Student: A glutamate on a strand, with lysines and small hydrophobic patches nearby, marks this site on a fungal hypervirulence associated TUDOR domain-containing protein. The binder is an antibody Fv.

The target is: MPLVVPGLQSNDGGKTSEWMNKLVGKKIGNTSDETTFAKTDLPEQHRVVKPGDMTTMDHNPNRLNVHTSEDGTVEKVTHG

The starting design is: VH: QVQLVQSGAEVKKPGASVKVSCKASGYSVTDYAMHWVRQAPGQGLEYMGWINPEDGKPNYAQKFQGRVTMTRDTSISTVYMEVRRLRSDDTAVYYCATQAALFDVWGQGTLVTVSS VL: DIVMTQSPSSLSASVGDRVTITCRASQNIDFYLHWYQHEPGKAPKLLIYAADNLAGGVTSRFSGSGSGTDFTLTISTLQPEDFATYYCLQRFRSPQTFGGGTKVDIK

How do they meet?

Tutor: That glutamate, E75, touches VL Y32, VL H34 and VL R91, while VH reaches V24, G25, T35 and D71. Residues without a VH or VL label are the target's, and numbering runs sequentially along each chain. All structures and binding effects here are computed predictions, not experimental measurements.

Student: VH Y32 hydrogen-bonds to the G25 backbone and touches T35, and VH A33 rests on D71. How would VH Y32N with VH A33S change the interaction?

Tutor: They are predicted to strengthen it, so this becomes the reference, the best design so far and the base for further substitutions. The pose shifts: VH N32 touches K27, VH S33 hydrogen-bonds to K27 and D71, and VH H35 also bonds to D71. Polar partners probably suit these charged residues.

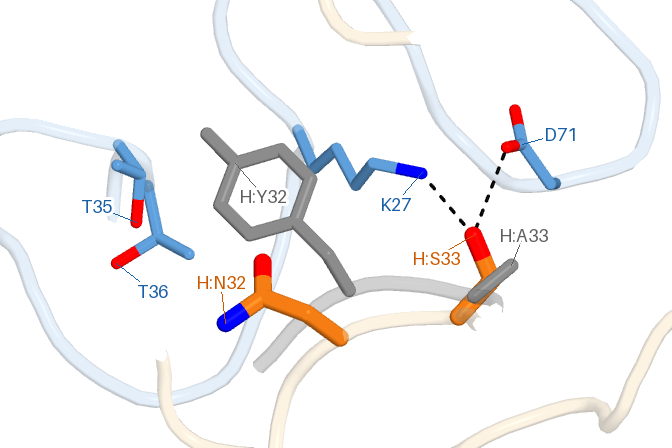
VH Y32N and VH A33S near K27, T35 and D71, with old side chains gray, new ones orange and target residues blue. Dashes in these pictures mark polar contacts in a single prediction; some don't hold up in repeat predictions, and the text doesn't count them.

Student: VL F31 lies against H67 and K76. VL Y32 contacts P51, S69 and E75 and hydrogen-bonds to the T68 backbone. How does VL F31Y with VL Y32L compare?

Tutor: Its predicted affinity falls short of the reference, and no reliable pose emerges. Leucine cannot make that backbone bond, which may contribute.

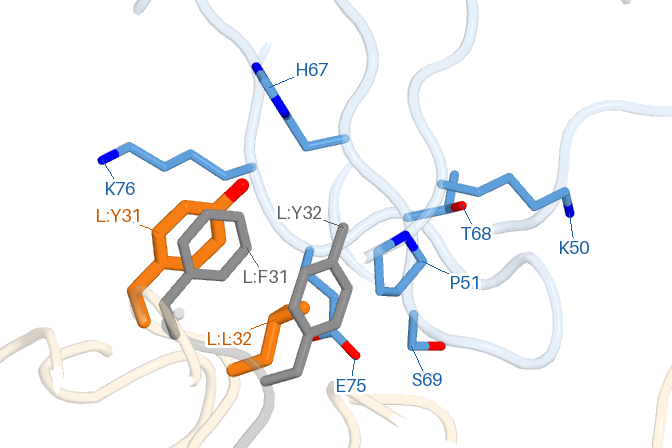
VL F31Y and VL Y32L near P51, H67, T68 and K76.

Student: VH S33 bonds to K27 and D71, VL D30 has no lasting contact, and VL F92 covers P51 and G52. Do VH S33D, VL D30F and VL F92I make a stronger binder or a weaker one?

Tutor: A much weaker one, by prediction. Its placement is uncertain, but aspartate beside D71 plausibly brings repulsion.

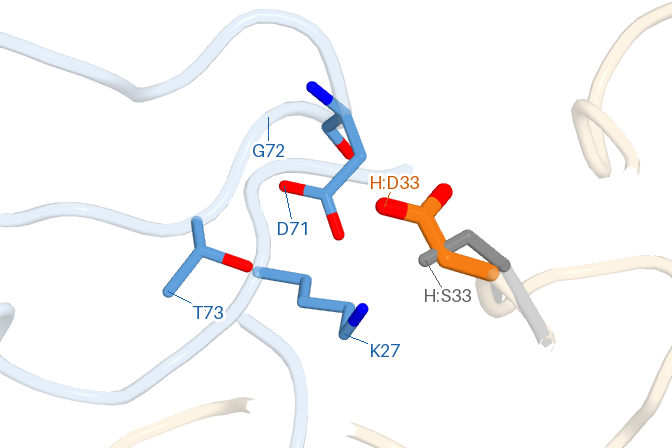
VH S33D overlaid near K27 and D71.

Student: VH D31 grazes N30 and T31, VL Y32 bonds to T68, and VL N53 brushes M20. With VH D31G, VL Y32Q and VL N53S, would binding remain the same?

Tutor: No, it is expected to decrease. There is no dependable structure, though flexible glutamine may be a poor replacement for the ring against P51.

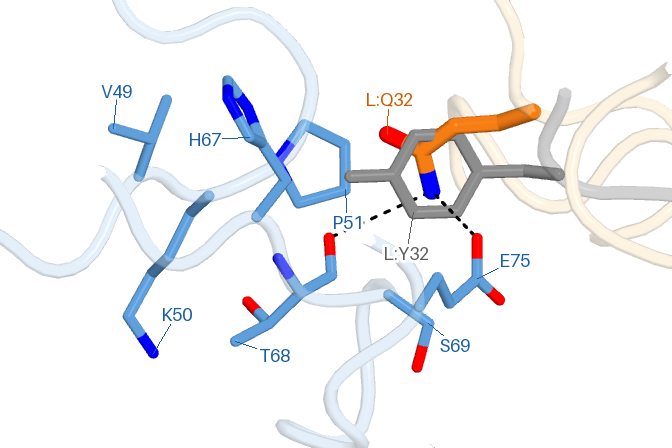
VL Y32Q near P51, T68 and E75.

Student: VH N32 touches K27, VH H35 bonds to D71, and VL A50 just reaches E75. VH N32G, VH H35F and VL A50L: keep or toss?

Tutor: Toss; modelled binding worsens sharply, with no clear pose. Phenylalanine cannot supply histidine's hydrogen bond, and leucine may crowd the area around E75.

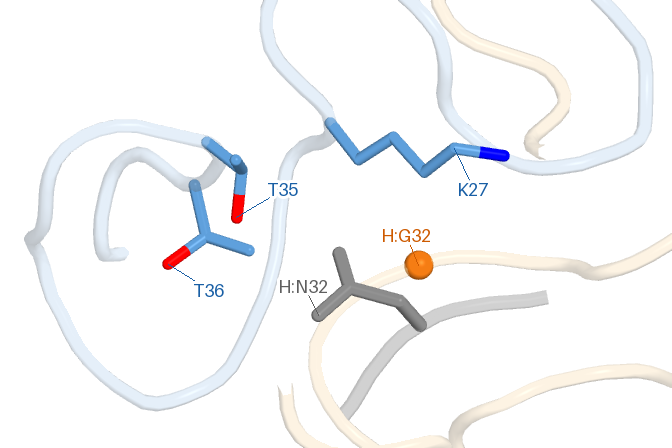
VH N32G overlaid near K27 and T35.

Student: VH A101 skims G25, and VL F92 sits on P51 and G52. What would VH A101P with VL F92Y do to the interaction?

Tutor: They are predicted to strengthen it, and both carry forward. VH P101 settles against V24 and G25, while VL Y92 keeps P51 and hydrogen-bonds to the G52 backbone. Either the closer packing or the added hydroxyl could be responsible.

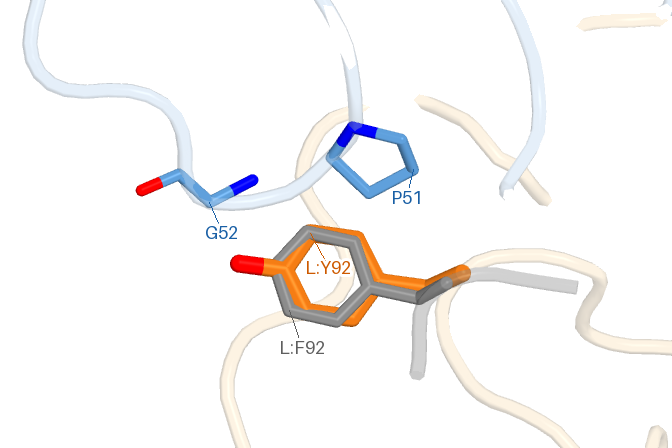
VL F92Y beside P51 and G52.

Student: VH N32 now hydrogen-bonds to T35, and VL N53 still only brushes M20. How does VH N32D with VL N53Y compare in affinity?

Tutor: It outperforms the reference in the predictions and replaces it. VH D32 forms a salt bridge with K27, and VL Y53 lies against M20 and K76. Charge pairing and a ring covering those long side chains may both help.

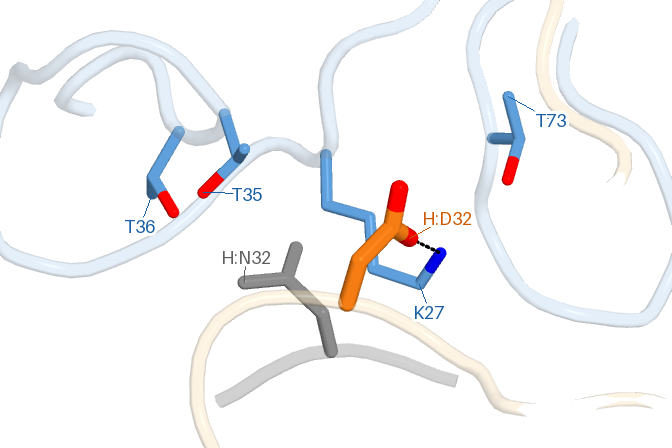
VH N32D near K27 and T35.

Student: VL R91, in CDR-L3, bonds to S69 and forms salt bridges with D71 and E75, while VL Y32 holds T68. Is a design with VL Y32N and VL R91N stronger or weaker?

Tutor: Far weaker, as modelled, and its pose is unresolved. Short, neutral asparagines probably replace neither the ring's surface nor the arginine's charge.

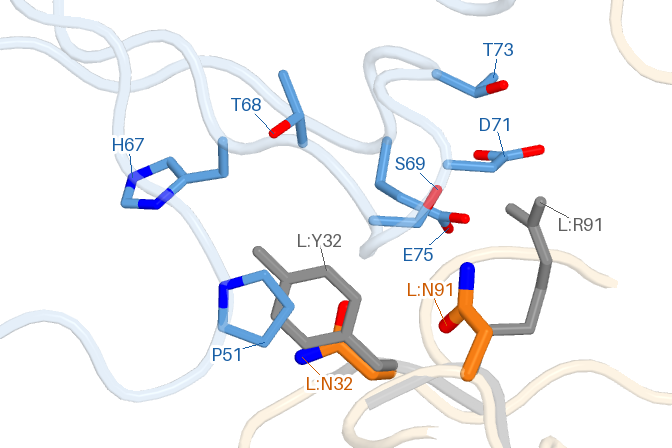
VL Y32N and VL R91N overlaid near T68, D71 and E75.

Student: VH P101 contacts V24 and G25, and VL Y53 contacts M20 and K76. If VH P101A and VL Y53M were the only differences, would binding stay the same?

Tutor: No, predicted binding drops greatly. VH A101 hardly reaches G25, VL M53 keeps M20 but not K76, and VH S33 loses its bond to K27. Thinner packing at both positions is the likely cost.

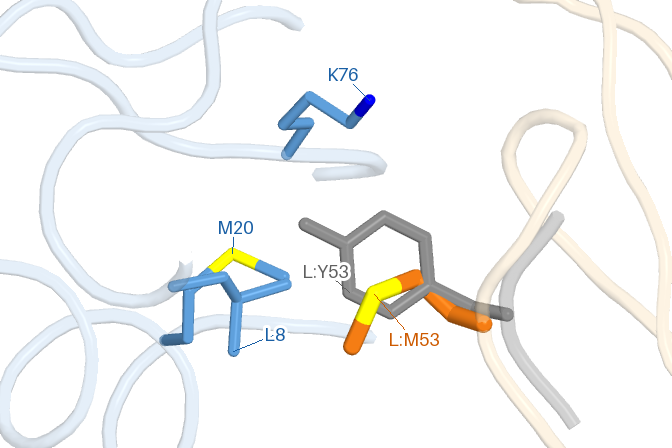
VL Y53M near M20 and K76.

Student: Framework residue VL Y49 rests on M20 and V24, and VL R91 pairs with D71 and E75. Keep or toss VL Y49F with VL R91A?

Tutor: Toss; computed binding is much worse, without a trustworthy pose. I suspect the missing positive charge, though the hydroxyl's removal could also matter.

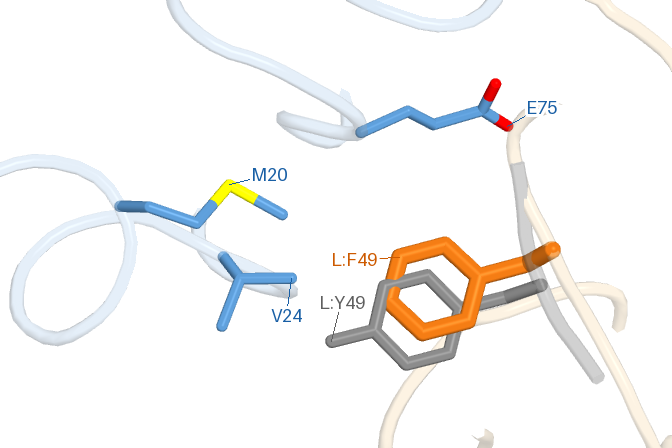
VL Y49F near M20, V24 and E75.

Student: VH H35 bonds to D71, VL Y32 to T68 and VL Y92 to G52, and both tyrosines touch P51. How would VH H35Y, VL Y32S and VL Y92W change the interaction?

Tutor: They are expected to weaken it. In a shifted pose, VH Y35 still bonds to D71 and VL S32 bonds to E75, but VL W92 only grazes P51 and H67. The lost backbone bonds and packing around P51 probably outweigh the gains.

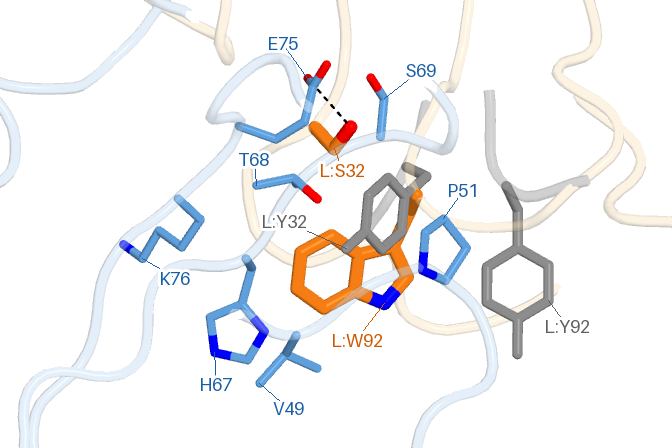
VL Y32S and VL Y92W near P51, H67, T68 and E75.

Student: VH F103 skims E34, VL A50 skims E75, and VL Y32 spans P51, T68 and E75. How do VH F103S, VL Y32S and VL A50D fare against the reference?

Tutor: They fall far short in predicted affinity. No pose is convincing, but the design removes the ring and may put a repelling acid beside E75.

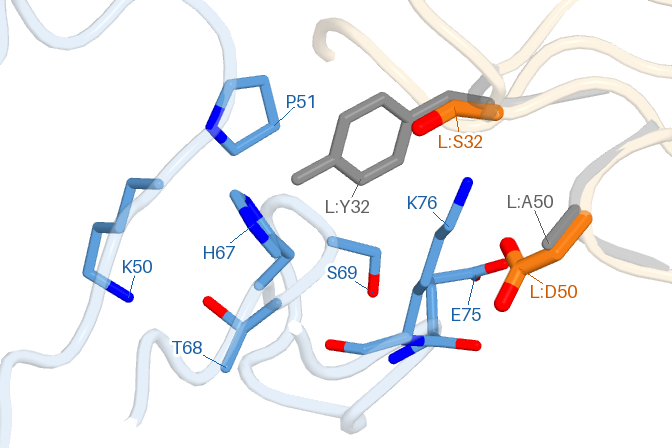
VL Y32S and VL A50D overlaid near P51, T68, E75 and K76.

Student: VH D32 pairs with K27, and VL Y32 bonds to T68. Do VH D32I and VL Y32V give a stronger binder or a weaker one?

Tutor: A much weaker one is predicted, with uncertain geometry. These branched hydrocarbons can make neither polar interaction, which may explain it.

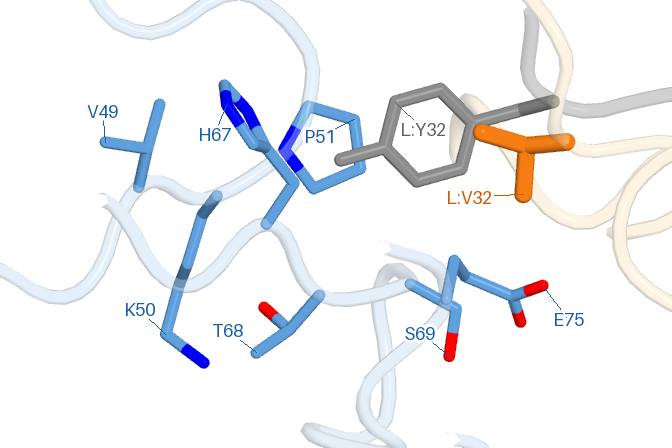
VL Y32V near P51, T68 and E75.

Student: VL Y53 covers M20 and K76, and VL R91 bridges D71 and E75. Would binding be unchanged with VL Y53S and VL R91F?

Tutor: No, it is computed to fall steeply, leaving no settled pose. Serine likely gives up packing, and phenylalanine offers the acids bulk without charge.

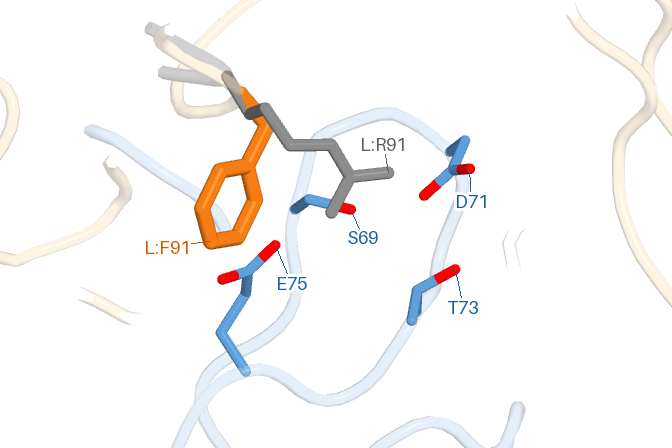
VL R91F overlaid near S69, D71 and E75.

Student: VH D32 pairs with K27, VH P53 leans on that lysine, and VL H34 hydrogen-bonds to E75. VH D32Y, VH P53D and VL H34R: keep or toss?

Tutor: Keep; predicted binding improves greatly, making this the reference. VH Y32 only brushes G25 and T35, but VH D53 takes over the K27 salt bridge and VL R34 forms one with E75. Those pairings seem to outweigh VH D53's closeness to the like-charged D71 and the lost hydrogen bonds from VH S33 to K27 and VH H35 to D71. No single substitution can take the credit.

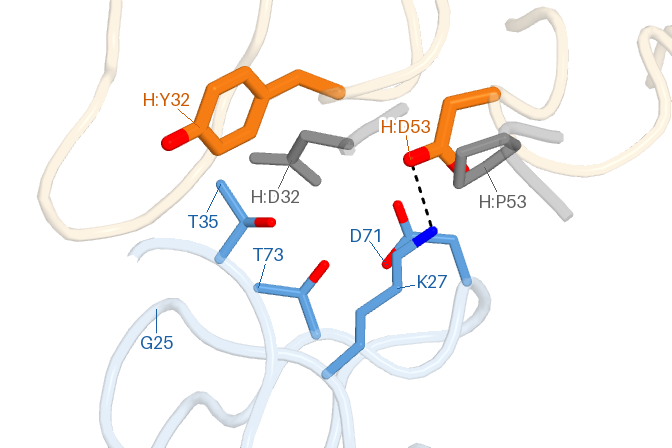
VH D32Y and VH P53D near G25, K27, T35 and D71.

Student: VL Y32 still bonds to T68, and VL Y49 rests on V24. How would VL Y32F with VL Y49S affect the interaction?

Tutor: They are predicted to weaken it greatly. VL F32 keeps the packing but lacks the backbone bond, VL S49 makes no stable contact, and VL Y53 loses K76. The hydroxyl of VL Y32 may matter, but its effect cannot be separated from the lost framework ring.

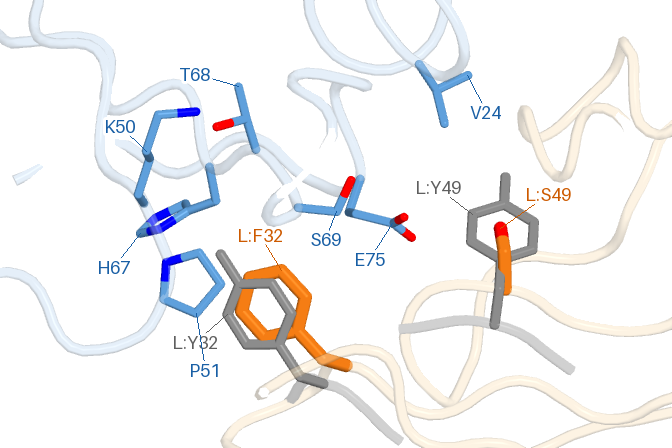
VL Y32F and VL Y49S near V24, P51, T68 and E75.

Student: VH Y32 lightly touches G25 and T35, VL A50 now sits against K76, and VL S94 grazes E70. How does a design with VH Y32N, VL A50L and VL S94D compare?

Tutor: It falls far below the reference in modelled affinity and cannot be placed reliably. Leucine may be too large beside K76, and aspartate may repel E70.

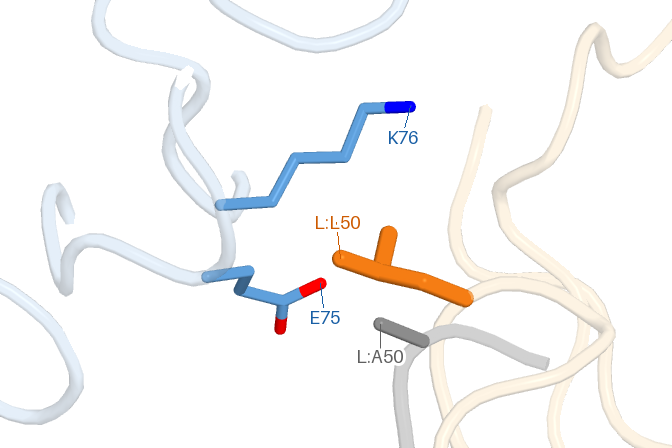
VL A50L beside E75 and K76.

Student: VH S33 bonds to D71, VL Y49 touches V24, and VL Y53 covers M20 and K76. Stronger or weaker with VH S33T, VL Y49G and VL Y53S?

Tutor: Much weaker, by prediction. VH T33 preserves the D71 bond, but VL G49 and VL S53 lose steady contact, VH L102 leaves V24, and VL R34 loses its salt bridge. Removing the rings probably loosens their neighbors too.

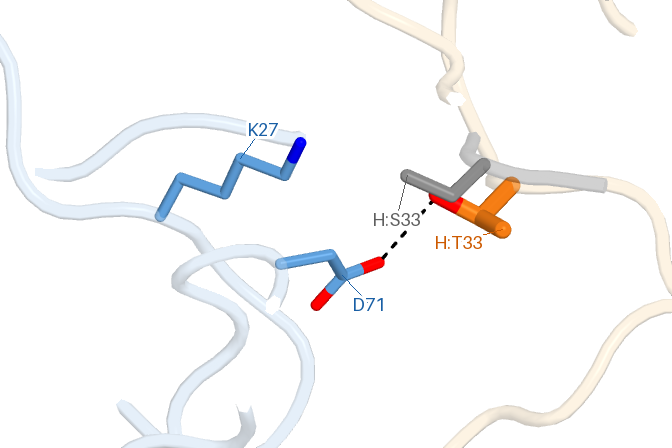
VH S33T near K27 and D71.

Student: Which design is best overall?

Tutor: The one carrying VH A33S, VH P53D, VH A101P, VL H34R, VL N53Y and VL F92Y, with VH position 32 back at tyrosine. It is predicted to bind far better than the start.

Its sequence is: VH: QVQLVQSGAEVKKPGASVKVSCKASGYSVTDYSMHWVRQAPGQGLEYMGWINDEDGKPNYAQKFQGRVTMTRDTSISTVYMEVRRLRSDDTAVYYCATQAPLFDVWGQGTLVTVSS VL: DIVMTQSPSSLSASVGDRVTITCRASQNIDFYLRWYQHEPGKAPKLLIYAADYLAGGVTSRFSGSGSGTDFTLTISTLQPEDFATYYCLQRYRSPQTFGGGTKVDIK

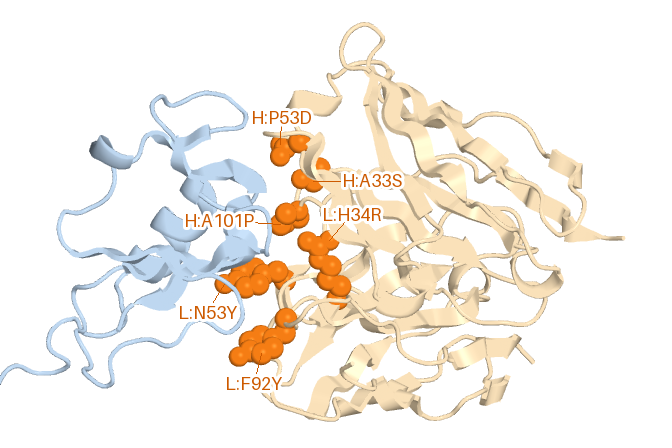
The final complex, with the target pale blue, the binder pale orange and side chains that differ from the start as orange spheres.

Student: What does this target want from a binder?

Tutor: The predictions favor complementary charges and polar partners: arginines at VL 34 and VL 91 for E75, acids at VH 53 and VH 54 for K27, and a small hydroxyl side chain at VH 33 for D71. They also favor tyrosine at VL 32, whose ring meets P51 while it bonds to the T68 backbone. Every design replacing it fares worse, though always alongside other substitutions.

Around that center, they favor broad packing: VL Y49, VH P101 and VH L102 on V24, VL Y53 on M20 and K76, and VL Y92 on P51 and G52. With the caution that substitutions come in groups, they argue against shrinking those rings, removing the charge at VL 91, enlarging VL A50, or placing acids at VH 33 or VL 50, beside the target's own.